The surface covered by this binder, on a glycine N-acyltransferase-like protein from Panagrolaimus, spanned helices, strands and loops, with aromatic and aliphatic side chains scattered among polar ones. Structures and effects on binding alike were a prediction model's educated guesses, and none was measured.

The target sequence, possibly a single domain, was: MSKEQQTQLLNECGNGINLPEGYFFDDISSQSDMDVIIDTWKYGDKSEMKIIEAYIKNMPFSMIRESATEKPVSFEHSDNRGCLAHLFTLEQHRNKGLGSAVEKTICFKLIKNKIIPFKFIEISNSEVLESTLRSKYWTLWENSNGPVCHDWVRAEDKIIA

The starting design, a 63-residue minibinder, was: MKKFIVNLDPTDGDDDDAGYVVEQRRDGDGYRSRIRYNARLFTDEQLEIFESNARQALKLLAQ

Co-folded model of the target and the binder:
């Protein structure tokens, strides 16, 4: 997110972000909220669940509840790199702008904490990539060879060529 | 000691080294992350963002 994009987001989101009727922003208030968020995490190692909970509690975080049930339905957290992680909206609540609202809110909090928002998008997820590139708040990182690409490798797993 | 330590480890990799490796492990009462990445894939400005962000995140996680 460029300096100009950060300034624009602060100006546009400084008075709050409007949500569709039936939804509201809220903080985590119970272990039940945490369990909802963690249950949507498809990472394979349970030892990481305590780390993710610590990130959610201590780093900028954004969550939306449905008014009728008061349950979390859309959320995103950031990690110890300041990297955005796990933007997720429950399937029943998708296509209402909740994910975009959650992400703008956590980005606002990151910027206020002097953290420049950044995220990784899987190349195979062409819809998310295309919608992000159309966004006025995101800039694709490039080098002389085009877009910067990465292989996800866990240090405990060795790659044998 | 803070609960969450991030060590940034930029390496001088080849152009075909697309590695971005996150190593996370328990370290006493906290957690340690080592981020090893090929510094040649990034501009100097992008590398500075990695360093600055990790420093600010450490401040938040140390509270």
């Amino acid at each position: 997110m460029s300096k100009e994009q950060q300034t624009q987001l602060l100006n546009e989101c400084g008075n709050g972000i409007n949500l569709p009727e039936g939804y509201f922003f809220d903080d985590i208030s119970s272990q039940s909220d945490m369990d909802v968020i963690i249950d949507t995490w498809k990472y394979g190692d349970k030892s990481e669940m305590k780390i993710i909970e610590a990130y959610i509690k201590n780093m900028p975080f954004s969550m939306i509840r449905e008014s009728a049930t008061e349950k979390p339905v859309s959320f995103e957290h950031s990690d110890n790199r300041g990297c955005l992680a796990h933007l997720f909206t429950l399937e029943q609540h998708r296509n209402k702008g909740l994910g975009s609202a959650v992400e703008k809110t956590i980005c606002f909090k990151l910027i206020k904490n002097k953290i420049i928002p950044f995220k990784f998008i899987e190349i195979s997820n062409s819809e998310v990539l295309e919608s992000t590139l159309r966004s006025k708040y995101w800039t694709l990182w490039e080098n002389s060879n085009g877009p910067v690409c990465h292989d996800w490798v866990r240090a405990e797993d060795k790659i044998i060529a | 000691m803070k609960k969450f330590i991030v060590n940034l480890d930029p390496t001088d990799g080849d152009d075909d080294d697309a590695g971005y490796v996150v190593e996370q492990r328990r370290d006493g009462d906290g957690y340690r992350s080592r981020i090893r990445y090929n510094a040649r894939l990034f501009t100097d400005e992008q590398l500075e963002i990695f360093e600055s962000n990790a420093r600010q995140a450490l401040k938040l996680l140390a509270q």

The binder's three strands and helix all reached the target. The helix ran from the target's Trp141, past Ile116 and Ile115, to Met59 and Tyr55. A script chose the replacements, always making them in the running best.

The first variant carried Asp17→Pro and Ala18→Asp in a binder loop. Asp17 had no stable contact, while Ala18 shared a backbone hydrogen bond with the target's Asp151. Taken together, the replacements were predicted to leave binding about as tight as before, and were not kept. Pro17 found no partner, and Asp18 sat near the like charge of Asp151, probably a poor setting for a carboxylate.

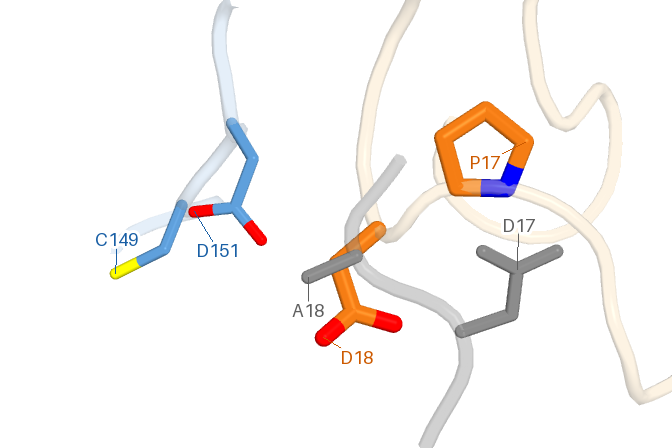
Asp17→Pro and Ala18→Asp near Cys149 and Asp151, with old side chains gray, new ones orange and target residues blue. Throughout, dashed lines are the polar contacts of just the one model drawn; the discussion ignores those that don't recur across predictions.

Gln24→Phe and Ser33→Ala, on the binder's second and third strands, removed hydrogen bonds to the target's Tyr55 and Asn80, respectively. Against the running best, the predicted outcome was better, and both were carried forward. Neither new side chain held a steady contact, but the binder shifted. Its Tyr20 now packed against Arg81 and Phe118 and hydrogen-bonded to Arg81 through its backbone, while Ala18 let go of Asp151. Perhaps the old polar contacts had held a less favorable pose.

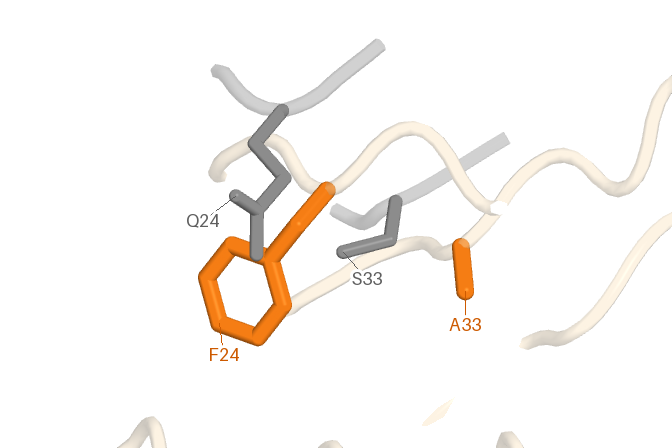
Gln24→Phe and Ser33→Ala, with the old binder laid onto the new pose and no target residue close enough to draw.

Leu61→Phe enlarged a residue at the end of the binder's helix that lay against the target's Met59 and Asn80. With it, the binder appeared to bind less tightly in the model, so leucine stayed. The ring kept both partners and added Tyr55 and Asn58, but the pose moved again. Accommodating it may have cost this design more than the extra packing returned.

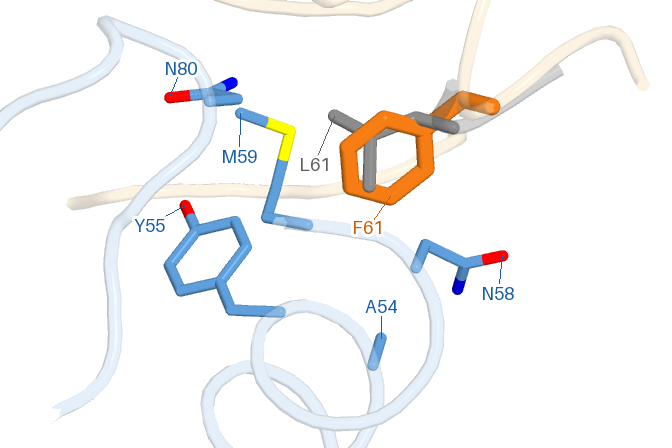
Leu61→Phe among the target's Ala54, Tyr55, Asn58, Met59 and Asn80.

Next came Phe42→Tyr and Gln46→His. Phe42, in the loop before the binder's helix, touched the target's Trp141, Val148 and Ile160; Gln46, in the helix, rested on Trp141 and hydrogen-bonded to the backbone of Glu142. The variant was expected to bind about as tightly as the running best, which stood. Tyr42 kept the same neighbors, and His46 kept Trp141 without the hydrogen bond. The binder's Asn53 gained a bond to the Arg81 backbone, possibly in compensation.

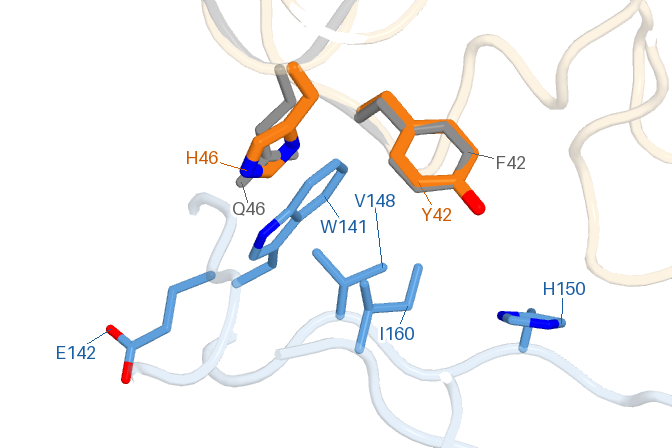
Phe42→Tyr and Gln46→His beside the target's Trp141, Glu142, Val148, His150 and Ile160.

Asp17→Glu and Ala18→Gln lengthened two binder loop residues. Asp17 now lay against the target's Val153, and Ala18 only grazed His150, Asp151 and Trp152. The computed comparison came out worse, and the pair was dropped. In a shifted pose, Glu17 made a backbone hydrogen bond to His150, but Gln18 merely brushed Arg81, Phe120 and His150. The longer chains probably added flexibility without finding a firm hold.

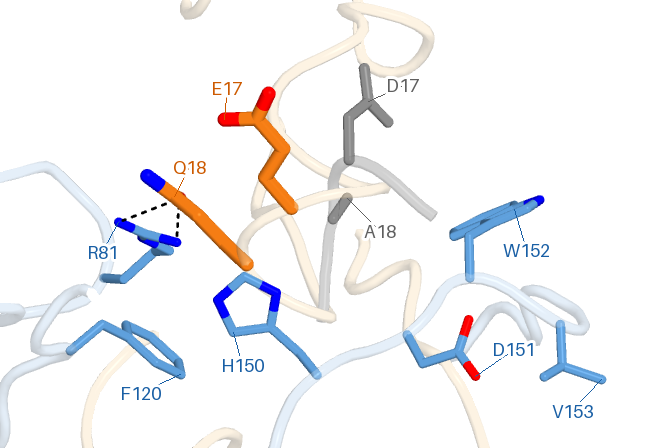
Asp17→Glu and Ala18→Gln near the target's Arg81, Phe120 and His150 through Val153.

Leu41→His and Ala57→Met altered widely separated sites on the binder. Leu41, in a loop, packed against the target's His150 and bonded to Asn143 through its backbone, while the helical Ala57 touched Met59. With these replacements, predicted binding fell sharply, and they were discarded. The model could not place the binder with confidence. Methionine may have crowded a close helix contact, or histidine may have been too polar for the leucine's site.

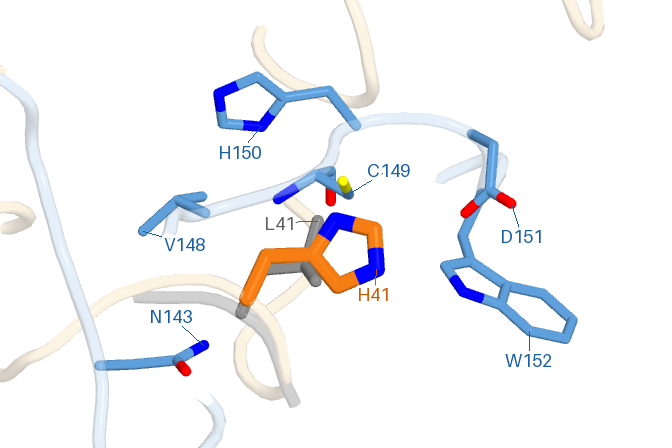
Leu41→His with the target's Asn143 and Val148 through Trp152.

Another variant combined Phe42→Trp with Leu60→Val. The binder's Phe42 sat against Trp141, Val148 and Ile160, and its helical Leu60 against Met59, Pro60 and Asn113. As a whole, this variant was predicted to bind less tightly than the running best and was set aside. Trp42 added the target's Phe120 to its partners, while Val60 fell short of Pro60. Valine is shorter than leucine and less comfortable in a helix, though the bulky indole could also have been responsible.

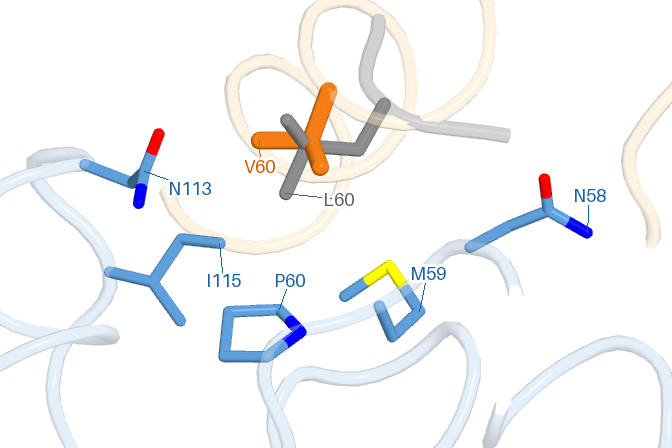
Leu60→Val facing the target's Asn58, Met59, Pro60, Asn113 and Ile115.

Phe50→Gln and Leu60→Ile both fell in the binder's helix, where Phe50 packed against the target's Trp141 and Leu60 against Met59, Pro60 and Asn113. The prediction was worse than for the running best, so neither was kept. Gln50 still touched Trp141, but Ile60 lost Pro60, and the binder shifted, loosening its second strand from Phe118 and Asn80. An amide was probably a poor substitute for a ring against tryptophan, and isoleucine shares valine's branching near the backbone.

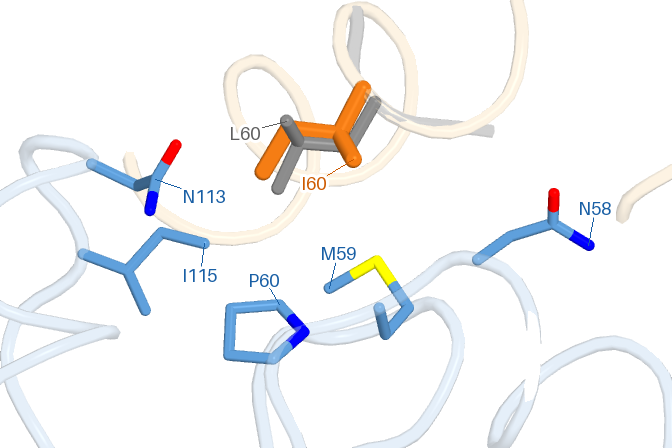
Leu60→Ile with the target's Asn58, Met59, Pro60, Asn113 and Ile115.

Leu60→Ile was then paired with Asn53→Ser. Leu60 had the same partners as before, while Asn53, midway along the binder's helix, lay against the target's Ile115 and Ile116 and hydrogen-bonded to the Ile116 backbone. With this pair, modelled binding was far weaker, and the running best stood. No reliable pose emerged. Since Ile60 had previously allowed one, suspicion fell on serine, probably too short to reach that backbone, although it was not tested alone.

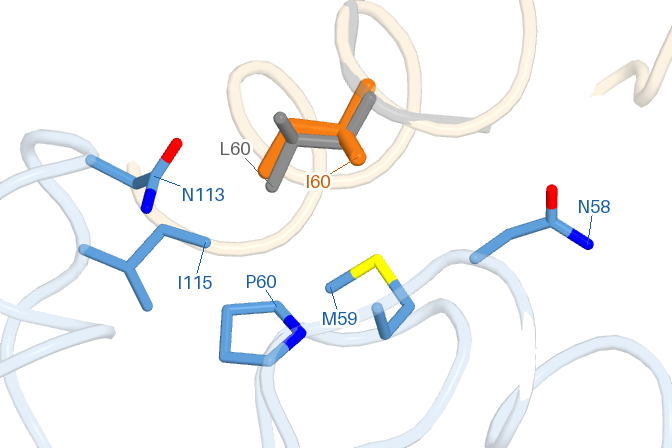
Leu60→Ile near the target's Asn58, Met59, Pro60, Asn113 and Ile115.

Gln46→His was also tried by itself, replacing the binder glutamine that touched Trp141 and bonded to the Glu142 backbone. Taken alone, it was predicted to bind about as tightly as the running best and was not adopted. Histidine stayed against Trp141, while the binder's Asn53 again reached the Arg81 backbone and its Ala57 reached Asn80. The lost bond to Glu142 seemed dispensable.

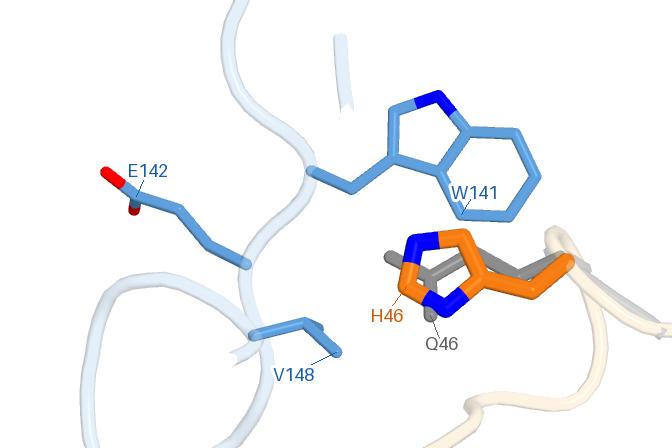
Gln46→His beside the target's Trp141, Glu142 and Val148.

The following variant joined Tyr20→Val to Gln46→His. Tyr20, on the binder's second strand, packed against Arg81 and Phe118 and made a backbone bond to Arg81; Gln46 still touched Trp141 and Glu142. The computed result was better, and this became the running best. Val20 gave up the packing but kept the backbone bond, and the binder's Val22 settled against Asn80. Because His46 alone had been neutral, valine was the likelier cause. It favors strands, and its smaller size may have let this one lie closer.

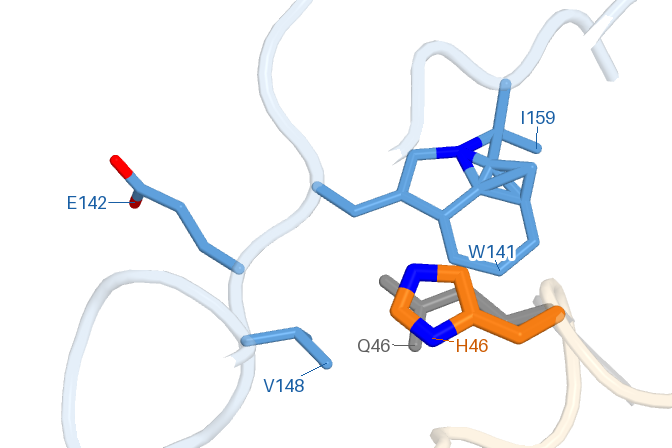
Gln46→His with the target's Trp141, Glu142, Val148 and Ile159.

Asp17→Pro and Ala18→Asp were now repeated. By this stage, the binder's Asp17 made a backbone bond to the target's His150, and Ala18 touched Phe120. With the pair, the binder appeared to bind more tightly in the prediction, and both were kept. Pro17 retained the bond and packed against Trp152, while Asp18 lay against Phe120 and formed salt bridges with Arg81 and Lys158. The carboxylate that had once faced Asp151 now met positive charges, a plausible reason for the different outcome, though proline may have contributed.

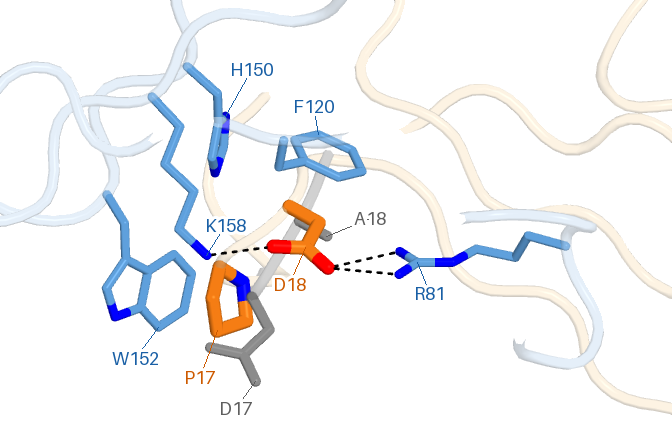
Asp17→Pro and Ala18→Asp among the target's Arg81, Phe120, His150, Trp152 and Lys158.

Leu61→Phe was likewise tried again, with the binder's leucine now touching Tyr55, Met59 and Asn80. On its own, it was expected to bind more tightly than the running best, and it was carried forward. The ring packed against the target's Tyr55, Asn58 and Met59, this time without displacing the binder. The intervening replacements had presumably positioned the helix so that a ring could fit.

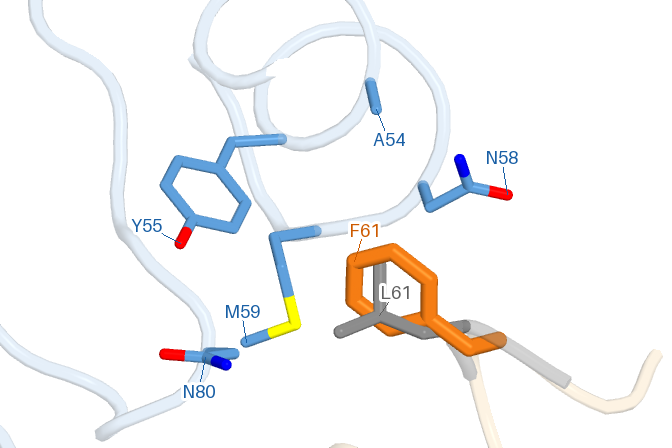
Leu61→Phe with the target's Ala54, Tyr55, Asn58, Met59 and Asn80.

Val20→Ala and Phe61→Met trimmed the binder's strand residue bonded to Arg81 and replaced its ring against Tyr55, Asn58 and Met59. Compared with the running best, the prediction was worse, and both were dropped. Ala20 kept the backbone bond, and Met61 traded Asn58 for Ala54. Alanine's weaker preference for strands or the loss of a rigid aromatic face could each have accounted for it.

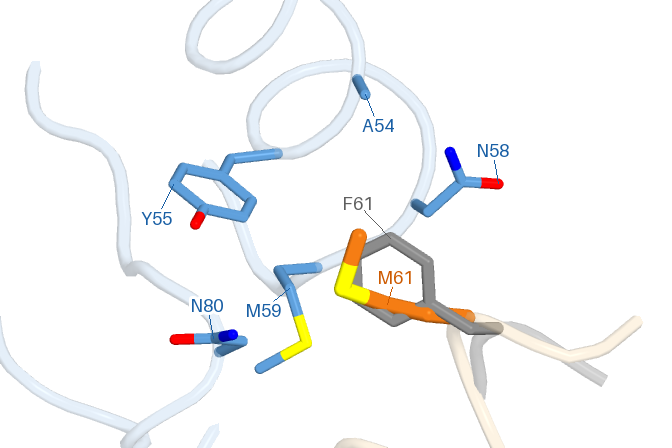
Phe61→Met among the target's Ala54, Tyr55, Asn58, Met59 and Asn80.

Asn53→Asp came with Phe61→Ile. The binder's Asn53 lay against Ile115 and Ile116 and bonded to the backbones of Arg81 and Ile116, while Phe61 covered Tyr55, Asn58 and Met59. With these changes, predicted binding was much weaker, and neither survived. The model found no trustworthy pose. Aspartate cannot donate hydrogen bonds as an amide does, and it would bury a charge beside two isoleucines, although losing the ring may also have mattered.

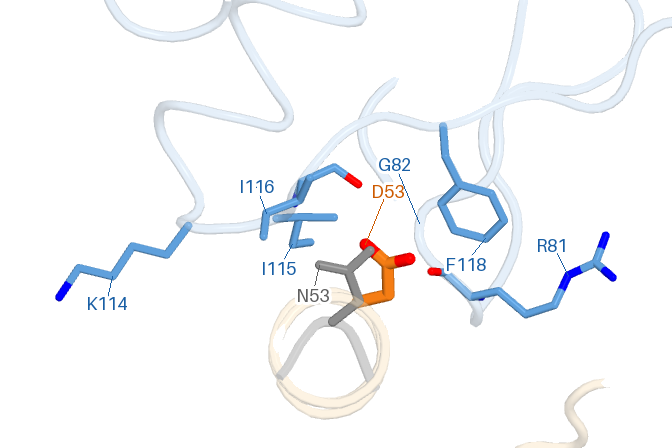
Asn53→Asp, laid onto the earlier design's pose, near the target's Arg81, Gly82, Lys114, Ile115, Ile116 and Phe118.

Ile49→Met and Ala57→Glu changed the binder's helix where Ile49 touched the target's Ile116 and Trp141, and Ala57 touched Met59 and Asn80. The variant was predicted to bind less tightly than the running best and was left behind. Met49 kept its partners. Glu57 traded Met59 for Ile115 and bonded to the Gly82 backbone, but the binder's Leu60 lost Asn113 and its Phe61 lost Tyr55 and Asn58. The long glutamate may have propped the helix end away from the target.

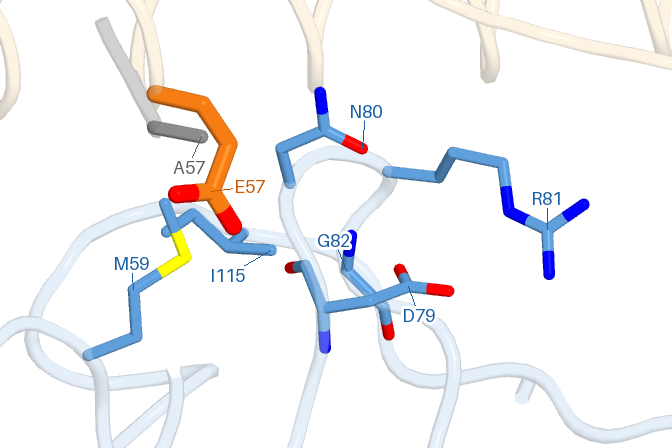
Ala57→Glu with the target's Met59, Asp79 through Gly82, and Ile115.

Glu23→His and Ile49→Thr replaced a binder strand residue that scarcely reached the target's Asn80 and the helix residue against Ile116 and Trp141. The computed outcome was roughly equivalent, so the running best was unchanged. His23 remained peripheral, and Thr49 kept both partners, suggesting that this site tolerated a smaller, partly polar side chain.

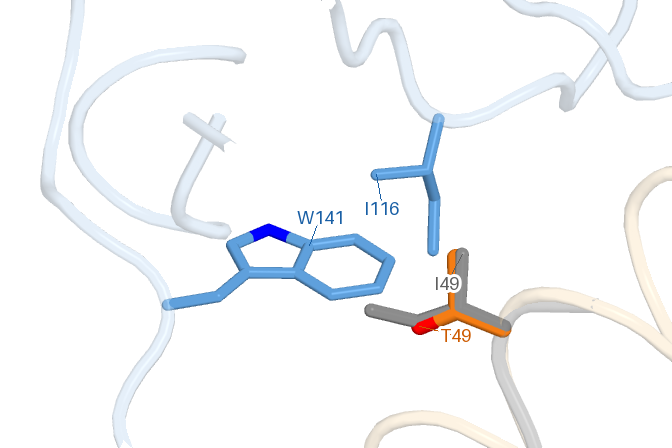
Ile49→Thr beside the target's Ile116 and Trp141.

The best design overall carried Asp17→Pro, Ala18→Asp, Tyr20→Val, Gln24→Phe, Ser33→Ala, Gln46→His and Leu61→Phe. It was predicted to bind far better than the start, with a confidently modelled interface.

Its sequence was: MKKFIVNLDPTDGDDDPDGVVVEFRRDGDGYRARIRYNARLFTDEHLEIFESNARQALKLFAQ

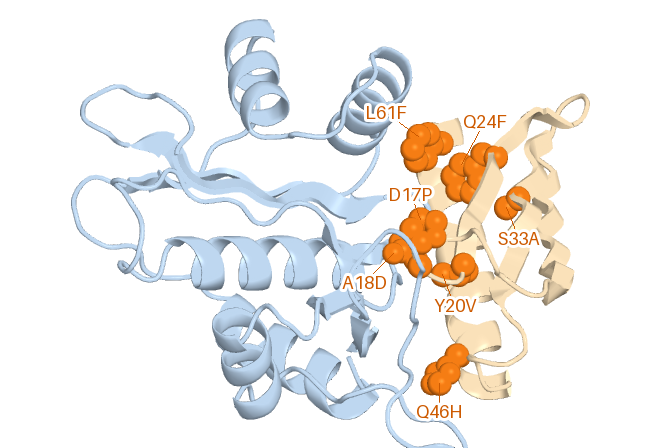
The final complex, with the target pale blue, the binder pale orange and side chains that differ from the start as orange spheres.

On this target, the predictions favored a binder that hydrogen-bonded through its backbone to His150, Arg81 and Asn80. The preferred loop and strand had proline at binder position 17 against Trp152, a carboxylate at 18 between Arg81 and Lys158, and a compact valine at 20. The Phe24 and Ala33 pair accompanied the move toward that pose. Around the target's Trp141, the favored design had aromatic rings at 42 and 50, with Leu41 nearby, while 46 and 49 were more forgiving. Further along the helix, it had an amide at 53 bonding to the Arg81 and Ile116 backbones, a small alanine at 57, and Leu60 and Phe61 around Met59.

The predictions disfavored serine or aspartate at 53, long side chains at 57, valine or isoleucine at 60, and glutamine at 50, though each was tested only alongside another replacement. They also favored judging a side chain within its pose, since the Pro17 and Asp18 pair, and likewise Phe61, improved predicted binding only after the rest of the binder had changed.